Scientist: We start with an antibody Fv against a bacterial RNA-binding protein, possibly just one domain of it.

Target: MSKRENDSISIEDLMQLFIKENNLTKGMQKIKIEETWSKMMGPGVATHTSAVKLQNKTLLIHLTSSVLREELSYGKEKIIKMMNEEIGEEIITKLMLV

Starting design: VH: QVQLVESGPGLVQPSQSLSITCTVSGFTRTNYQAHWVRQSPGKGLEWLGVIYAWDGTDYNAAFISRLSITKDNSKSQVFFKMNSLQPNDTAVYYCDRYDVRNEDSDYWGQGTLVTVSA VL: DVLMTQSPLSLPVSLGDQASISCRSSQTLLDNNGITKLEWYLQKPGQSPKLLIYKVSNRGYGVPDRFSGSGSGTDFTLKISRVEAEDLGVYYCFQTVTAQHTFGGGTKLEIK

Predicted starting complex, target first:
């Protein structure tokens, strides 16, 4: 093989690959968190969940039922523990029910 | 190896309460769902309720006024209580454990026959 | 509640036949995450039920590949490509898309 291909990748291309991989990783994490929430909490809670977001280790859950929001507020620490266990890493330290 | 065993009274008098304990062995996780299902003559499988890992419950609407499901993770036990039994509540009662991490597997007890005398 | 209707109620077969069992729901079983929550169970005579299929088409642990599931929305099918004696029993579909989980009425697979 008389030609080398490693010189064909520019610094710009490397930076775009890095950005793409990081965005894909965040997308996969979001999907995993949403699926874990739905499975752990059951369909009664899942159908009233309009948004699931993770930002700075805060899991933000938008609930369309104020009664459900109040009921879940009593078990936030247990929910955090269970979510982290199912995800397989400690990525949540705070739960916000909005 | 996961094993579930239902422990119940066998015979119950009309209008009395039924209590069944489902004891799990060979399973160390506390993040599980436990379902209760019964099967009577003349009917197929009838789902009764579930307790989730976070201790929330969902019940079959026909039973919600007389059914309670609880658990004690320290004893690896799930408890089923149903009030005001009548002869048509005669059935085999099953507990079934579901682990959200292992969706391809379920674990059922062998069931316990509960007979409500006439 | 979601009504789950199975057909036929009884399916007599010869060993080696292909068998096909239908389940229809009164509403879609697609959840908010794009997952269809339809399961199939087999209860052999004198035994507890056992999971065969989850999420419409995924075989449970240790389930032979002669079992296959298909369908979408409200119409679902379980197929057995070559019926063996150990496949005899009652088949149930089951939905978990709503808080009120419901079984179908059952289909008995039996030797004719």
């Amino acid at each position: 093989m008389s030609k080398r291909e490693n010189d064909s990748i520019s610094i710009e291309d490397l930076m775009q690959l890095f950005i793409k991989e990081n965005n894909l990783t965040k997308g996969m994490q979001k999907i995993k968190i949403e699926e874990t929430w739905s499975k752990m909490m059951g369909p009664g809670v899942a159908t009233h969940t309009s948004a699931v977001k993770l930002q700075n280790k805060t899991l933000l859950i938008h609930l369309t039922s104020s009664v459900l929001r109040e009921e879940l507020s009593y078990g936030k620490e247990k929910i955090i523990k269970m979510m982290n266990e199912e995800i397989g890493e400690e990525i949540i330290t705070k739960l916000m029910l909005v | 190896q996961v094993q579930l065993v239902e422990s119940g009274p066998g015979l119950v008098q009309p209008s009395q309460s039924l209590s069944i304990t489902c004891t799990v062995s060979g399973f160390t996780r506390t993040n599980y769902q436990a379902h209760w299902v019964r099967q009577s003559p003349g009917k197929g499988l009838e789902w009764l309720g579930v307790i989730y890992a976070w201790d929330g419950t969902d019940y079959n609407a026909a039973f919600i006024s007389r059914l309670s499901i609880t658990k004690d993770n320290s004893k690896s036990q799930v408890f089923f209580k149903m009030n005001s039994l009548q002869p048509n509540d005669t059935a085999v009662y099953y507990c079934d454990r579901y682990d959200v991490r292992n969706e391809d597997s379920d674990y059922w007890g062998q069931g316990t026959l509960v007979t409500v005398s006439a | 509640d979601v009504l789950m209707t199975q057909s036929p109620l009884s399916l007599p077969v010869s060993l080696g036949d292909q068998a096909s069992i239908s389940c229809r729901s009164s509403q879609t079983l697609l959840d908010n995450n794009g997952i269809t929550k339809l399961e199939w169970y087999l209860q052999k005579p004198g035994q507890s039920p056992k999971l065969l299929i989850y999420k419409v088409s995924n075989r449970g642990y240790g389930v032979p590949d002669r079992f296959s599931g298909s369908g979408s929305g409200t119409d679902f099918t379980l197929k057995i490509s070559r019926v063996e004696a150990e496949d005899l029993g009652v088949y149930y579909c089951f939905q978990t898309v709503t808080a009120q989980h419901t079984f179908g009425g059952g289909t008995k697979l039996e030797i004719k």

How does it sit?

Colleague: Mostly against the target's helices. Every structure and outcome here is computed, not measured. Numbering runs sequentially along each chain, and I call the binder's residues heavy or light.

Heavy Trp54 lies against target Met41, Val45 and Leu72, and heavy Tyr52 against target Gly42. Heavy Arg29, Asn31 and Arg101 gather around target Glu85 and Glu86. Heavy Asp55 pairs with target Lys78, and heavy Glu103 with target Lys39. Light Ile35 and His101 rest on target Glu35 and Pro43, respectively.

Scientist: The first round changes heavy aspartate 55 to valine, in CDR-H2. Keep it or drop it?

Colleague: Drop it; predicted binding suffers. Aspartate forms a salt bridge with target Lys78, whereas uncharged valine only grazes it. Losing that charge pair is the likely cost.

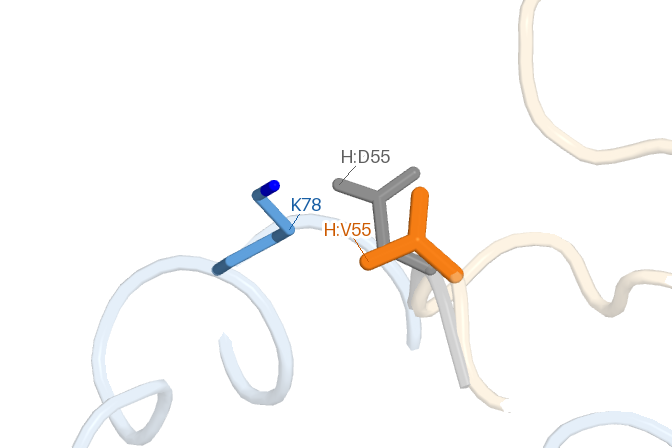
Heavy aspartate 55 to valine beside target Lys78, with the old side chain gray, the new one orange and target residues blue. These views use one predicted model apiece and draw its polar contacts as dashes; the text follows the consensus of the predictions, so the two can differ.

Scientist: Is light asparagine 32 to lysine, in CDR-L1, bad news?

Colleague: No, it's good news in the prediction. Asparagine only brushes target Ala46 and Thr47, while lysine hydrogen-bonds to the backbone of target Ala46 and Thr49. Its longer reach probably brings a donor to those carbonyls. This becomes the baseline.

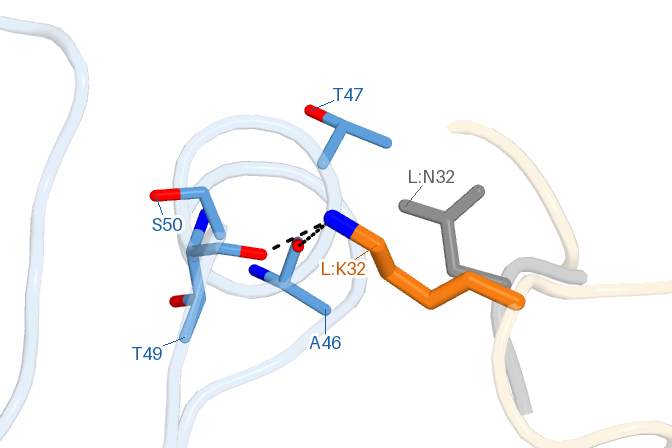
Light asparagine 32 to lysine, with target Ala46, Thr47, Thr49 and Ser50.

Scientist: Would heavy glutamate 103 to aspartate, in CDR-H3, be a step backward?

Colleague: More like standing still, as modelled. Either acid makes the salt bridge with target Lys39, so shortening the side chain seems to matter little here. The baseline keeps glutamate.

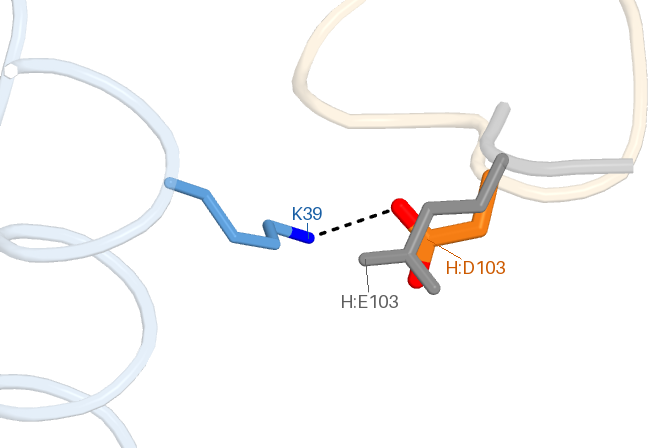
Heavy glutamate 103 to aspartate beside target Lys39.

Scientist: Would you keep heavy tyrosine 52 to leucine, in CDR-H2, together with light lysine 32 to asparagine?

Colleague: I'd drop the pair; computed binding worsens. Leucine still sits against target Gly42, but light Asn32 gives up the lysine's backbone hydrogen bonds, and heavy Trp54 loses one to target Met40. Undoing the helpful lysine could explain the decline, so the leucine can't be judged separately.

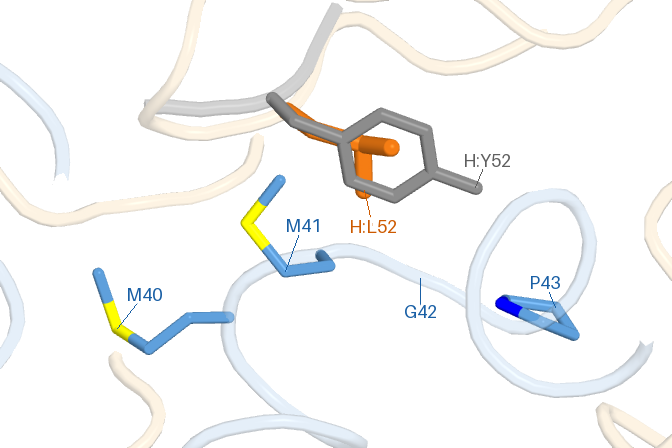
Heavy tyrosine 52 to leucine, with target Met40, Met41, Gly42 and Pro43.

Scientist: Is heavy asparagine 31 to serine, in CDR-H1, bad news for binding?

Colleague: Yes, the prediction is worse. Asparagine lies against target Glu86 and hydrogen-bonds to it, while serine makes only glancing contact in that area. Serine can donate a hydrogen bond too, but it is probably too short here.

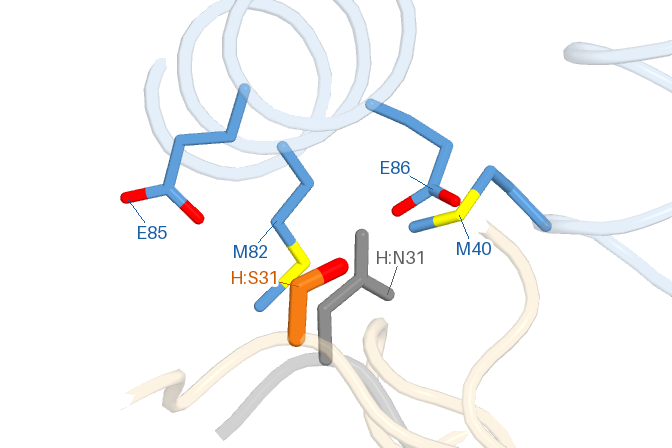
Heavy asparagine 31 to serine, with target Met40, Met82, Glu85 and Glu86.

Scientist: Does heavy alanine 53 to proline, in CDR-H2, set us back?

Colleague: No, predicted binding stays about level. Alanine touches target Met82, and proline adds target Met40. Its neighbours pack more too, heavy Tyr52 on target Pro43 and heavy Trp54 on target Glu71, but the tryptophan loses its hydrogen bond to the target Met40 backbone. These may cancel, and alanine stays.

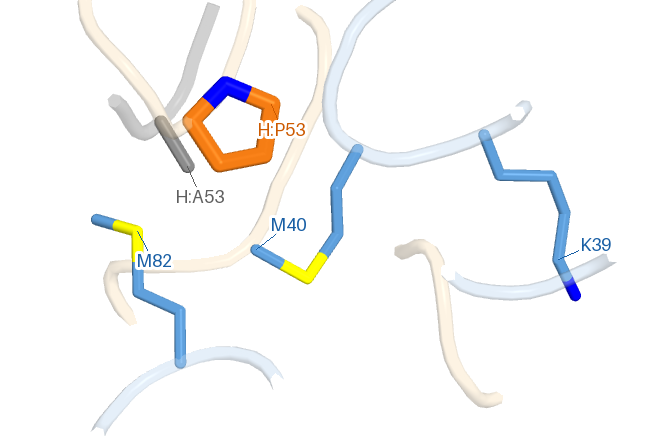
Heavy alanine 53 to proline, with target Lys39, Met40 and Met82.

Scientist: Keep or drop heavy tryptophan 54 to alanine, in the same loop?

Colleague: Drop it; the prediction is far worse, with no reliable bound position. Tryptophan covers target Met41, Val45 and Leu72 and hydrogen-bonds to the backbone of target Met40 and Met41. A methyl group can't fill that hydrophobic patch, which suggests the large ring is an anchor.

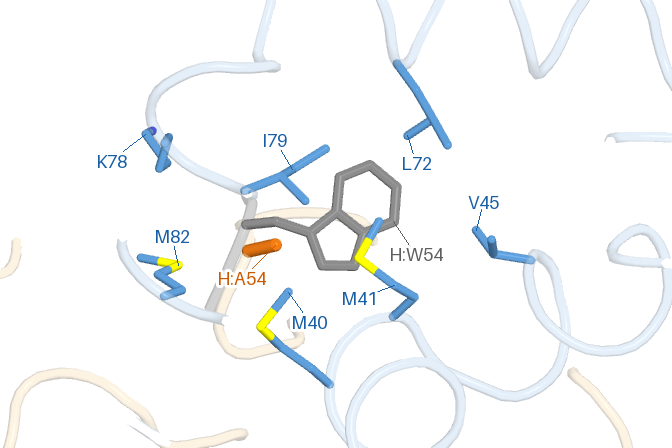
Heavy tryptophan 54 to alanine, laid onto the baseline pose, with target Met41, Val45, Leu72 and their neighbours.

Scientist: Would heavy arginine 101 to tyrosine, in CDR-H3, be bad news?

Colleague: Yes, modelled binding weakens. In this baseline arginine only skims target Glu86, while tyrosine packs against it, so contact alone doesn't explain the result. A positive charge may suit this acidic patch better than an aromatic ring does.

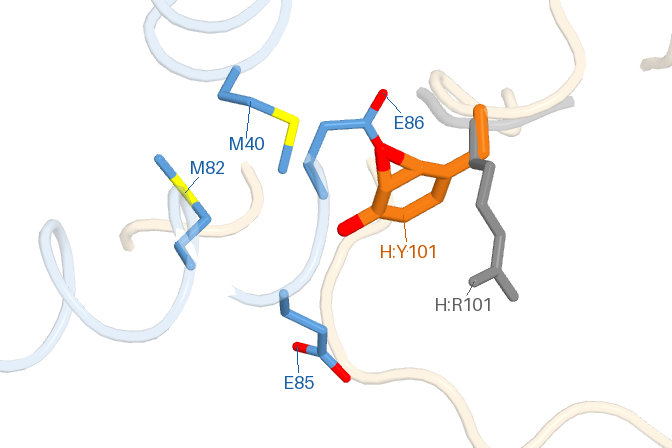
Heavy arginine 101 to tyrosine, with target Met40, Met82, Glu85 and Glu86.

Scientist: Is heavy tryptophan 54 to glutamate, with heavy valine 100 to aspartate in CDR-H3, a step backward?

Colleague: Yes, a large one in the prediction, and the binder finds no convincing placement. The tryptophan's hydrophobic patch would now face a charge, and the valine that rests on target Lys39 is gone too. Losing tryptophan was already very costly alone, so we learn little about the aspartate.

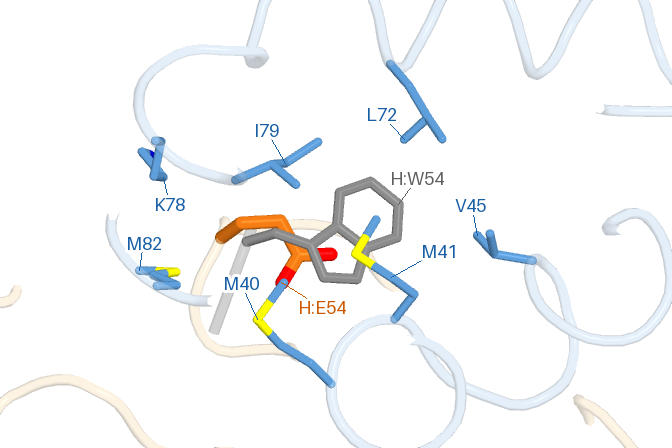
Heavy tryptophan 54 to glutamate, laid onto the baseline pose, with target Met41, Val45, Leu72 and their neighbours.

Scientist: Would you keep heavy tyrosine 52 to glutamate plus heavy aspartate 58 to lysine, both in CDR-H2?

Colleague: No; the computed result is much worse, and the pose is uncertain. In the baseline, tyrosine lies on target Gly42 and aspartate hardly reaches target Gly44. Glycine exposes backbone that a flat ring can cover, probably better than a carboxylate, but either edit could be responsible.

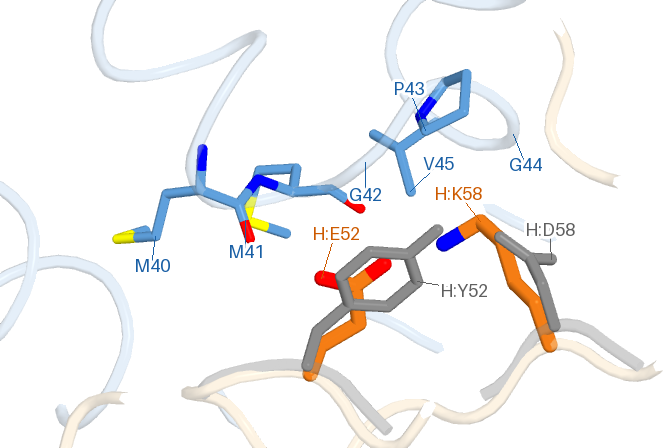
Heavy tyrosine 52 to glutamate and heavy aspartate 58 to lysine, laid onto the baseline pose, with target Met40 through Val45.

Scientist: Is heavy alanine 53 to proline, with heavy valine 100 to isoleucine, bad news?

Colleague: No, good news; predicted binding improves. Proline shifts from alanine's contact with target Met82 to target Met40. Isoleucine keeps valine's contact with target Lys39, adds a backbone hydrogen bond to it, and reaches target Met40 and Glu86. Proline alone changed little, so the larger isoleucine probably helps, though it may need the proline. Both enter the baseline.

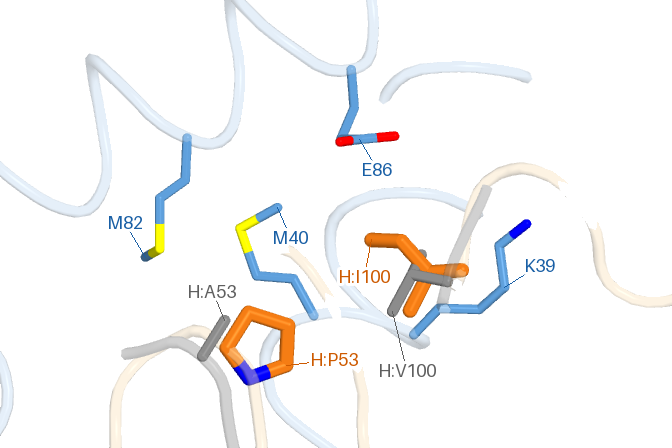
Heavy valine 100 to isoleucine and heavy alanine 53 to proline, with target Lys39, Met40, Met82 and Glu86.

Scientist: Would light threonine 98 to leucine, in CDR-L3, take us backward?

Colleague: No, the prediction hardly moves. Both side chains just brush target Pro43, so the extra hydrophobic surface seems to go unused. Threonine stays.

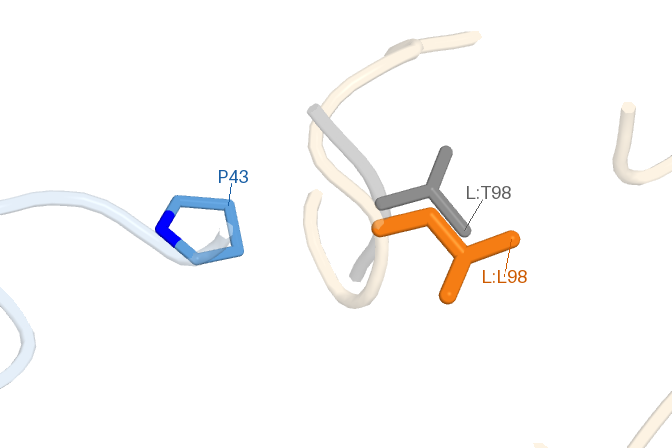
Light threonine 98 to leucine near target Pro43.

Scientist: Light histidine 101 to valine, also in CDR-L3: keep or drop?

Colleague: Drop it; binding is expected to weaken. Histidine packs against target Pro43, while valine makes no lasting contact with the target. Flat rings often sit well on proline, and valine probably falls short of it.

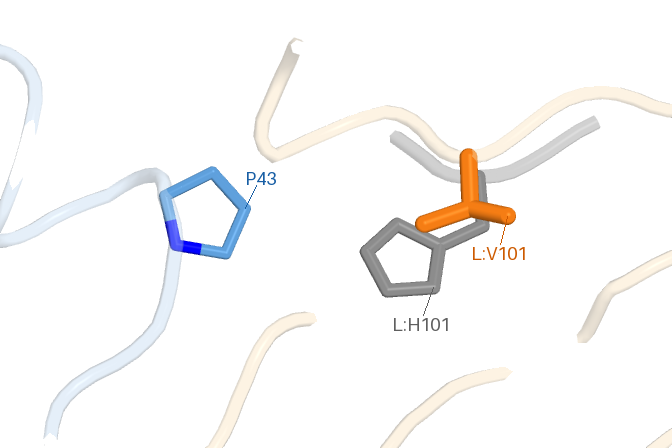
Light histidine 101 to valine near target Pro43.

Scientist: Is it bad news to change heavy threonine 30 to serine, in CDR-H1, and light isoleucine 35 to valine, in CDR-L1?

Colleague: Neither good nor bad, as computed. Threonine has no consistent target contact, and serine only grazes target Glu85. Isoleucine and valine both sit at the fringe of target Glu35. Trimming such marginal side chains seems harmless, and the baseline is unchanged.

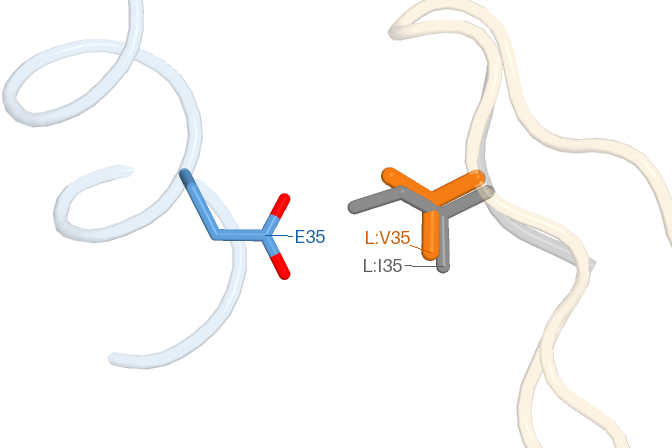
Light isoleucine 35 to valine near target Glu35.

Scientist: Would heavy aspartate 55 to tyrosine be a step backward?

Colleague: Yes, predicted binding worsens sharply. The salt bridge with target Lys78 gives way to faint contact, and heavy Trp54 comes off target Glu71, although heavy Tyr98 gains a hydrogen bond to target Lys39. As with valine, the missing charge is the likely cause, and the ring's bulk may add to it.

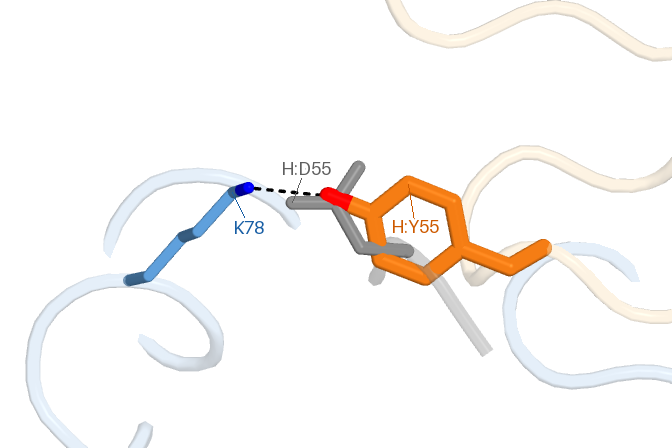
Heavy aspartate 55 to tyrosine beside target Lys78.

Scientist: Would you keep light threonine 98 to proline?

Colleague: No; modelled binding suffers badly. Proline packs on target Pro43, which threonine only brushes, but light His101 loses its contact there and heavy Trp54 leaves target Glu71. Since leucine was tolerated, proline's constrained backbone may be reshaping the loop.

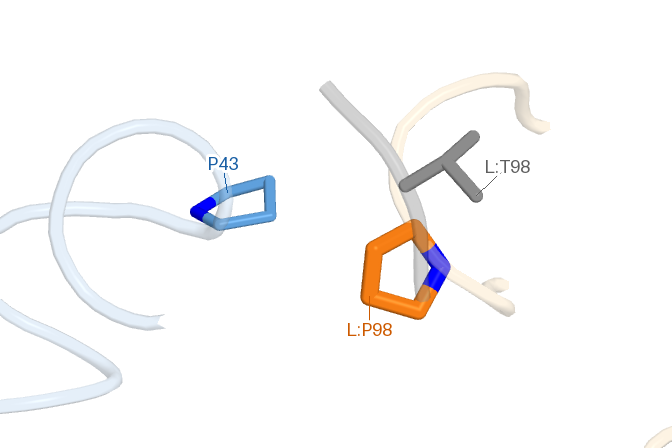
Light threonine 98 to proline near target Pro43.

Scientist: Is heavy isoleucine 100 to valine, with heavy asparagine 102 to aspartate in the same loop, bad news?

Colleague: Yes, it's predicted to bind less well. Valine retains target Lys39 and Glu86 but no longer reaches target Met40, and heavy Asn31 loses its hydrogen bond to target Glu85. Neither residue at heavy 102 holds a target contact. That fits a role for isoleucine's extra carbon, though a new negative charge near an acidic surface could also hurt. The baseline stands.

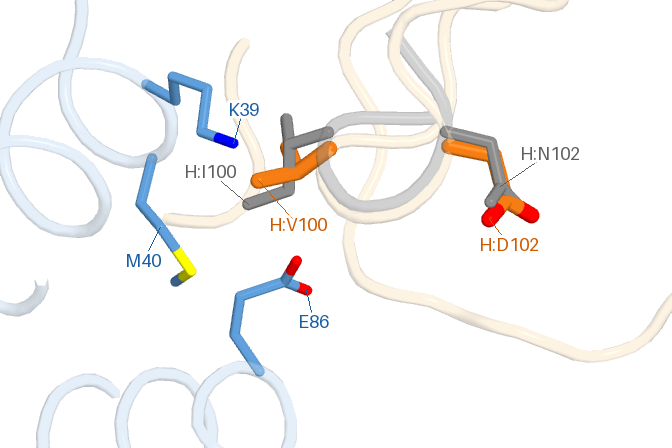
Heavy isoleucine 100 to valine and heavy asparagine 102 to aspartate, with target Lys39, Met40 and Glu86.

Scientist: On this baseline, would heavy glutamate 103 to aspartate be a step backward?

Colleague: No, a step forward in the prediction, and it joins the baseline. Aspartate keeps the salt bridge with target Lys39 and also comes near the like-charged target Glu35, so the contacts don't explain the gain. The same edit was neutral before heavy Pro53 and Ile100 arrived, which suggests its effect depends on the surroundings.

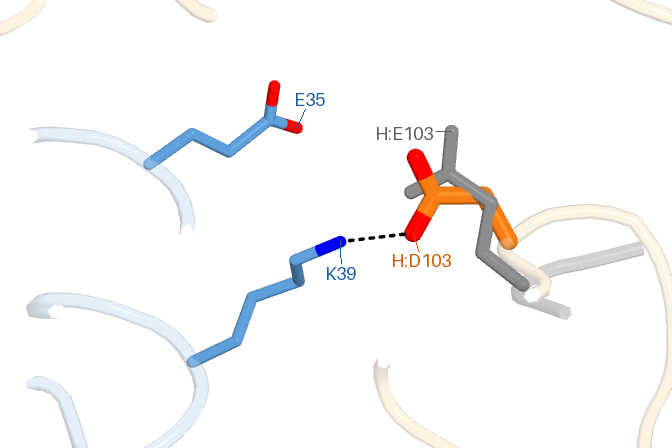
Heavy glutamate 103 to aspartate, with target Glu35 and Lys39.

Scientist: Which design comes out best overall?

Colleague: That one, carrying light Lys32 and heavy Pro53, Ile100 and Asp103. It is predicted to bind far better than the start, with a confidently modelled interface.

Final design: VH: QVQLVESGPGLVQPSQSLSITCTVSGFTRTNYQAHWVRQSPGKGLEWLGVIYPWDGTDYNAAFISRLSITKDNSKSQVFFKMNSLQPNDTAVYYCDRYDIRNDDSDYWGQGTLVTVSA VL: DVLMTQSPLSLPVSLGDQASISCRSSQTLLDKNGITKLEWYLQKPGQSPKLLIYKVSNRGYGVPDRFSGSGSGTDFTLKISRVEAEDLGVYYCFQTVTAQHTFGGGTKLEIK

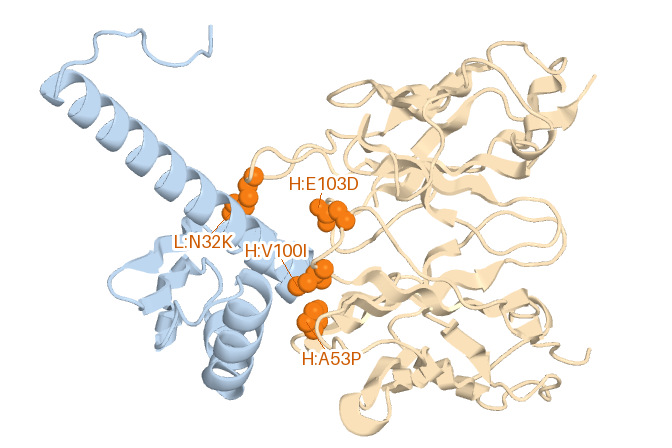
The whole final complex, with the target pale blue, the binder pale orange and the side chains that differ from the start as orange spheres.

Scientist: So what does this target want from a binder?

Colleague: The predictions favor a large aromatic anchor, heavy Trp54, on target Met41, Val45 and Leu72. Around it they favor rings along target Gly42 and Pro43, supplied by heavy Tyr52 and light His101, though only the histidine is changed alone. Heavy Ile100 and Pro53 are favored as a pair, both packing on target Met40.

The polar contacts call for matching charge and reach: acids at heavy 55 and 103 for target Lys78 and Lys39, asparagine at heavy 31 and arginine at heavy 101 by target Glu85 and Glu86, and lysine at light 32 for the backbone around target Thr49.

The predictions argue against shrinking the anchor, removing the charge at heavy 55, shortening heavy Asn31 or light His101, and putting proline at light 98. They also disfavor the combinations that put glutamate at heavy 52 or 54. Modest changes at the rim, at heavy 30 and light 35, are expected to matter little.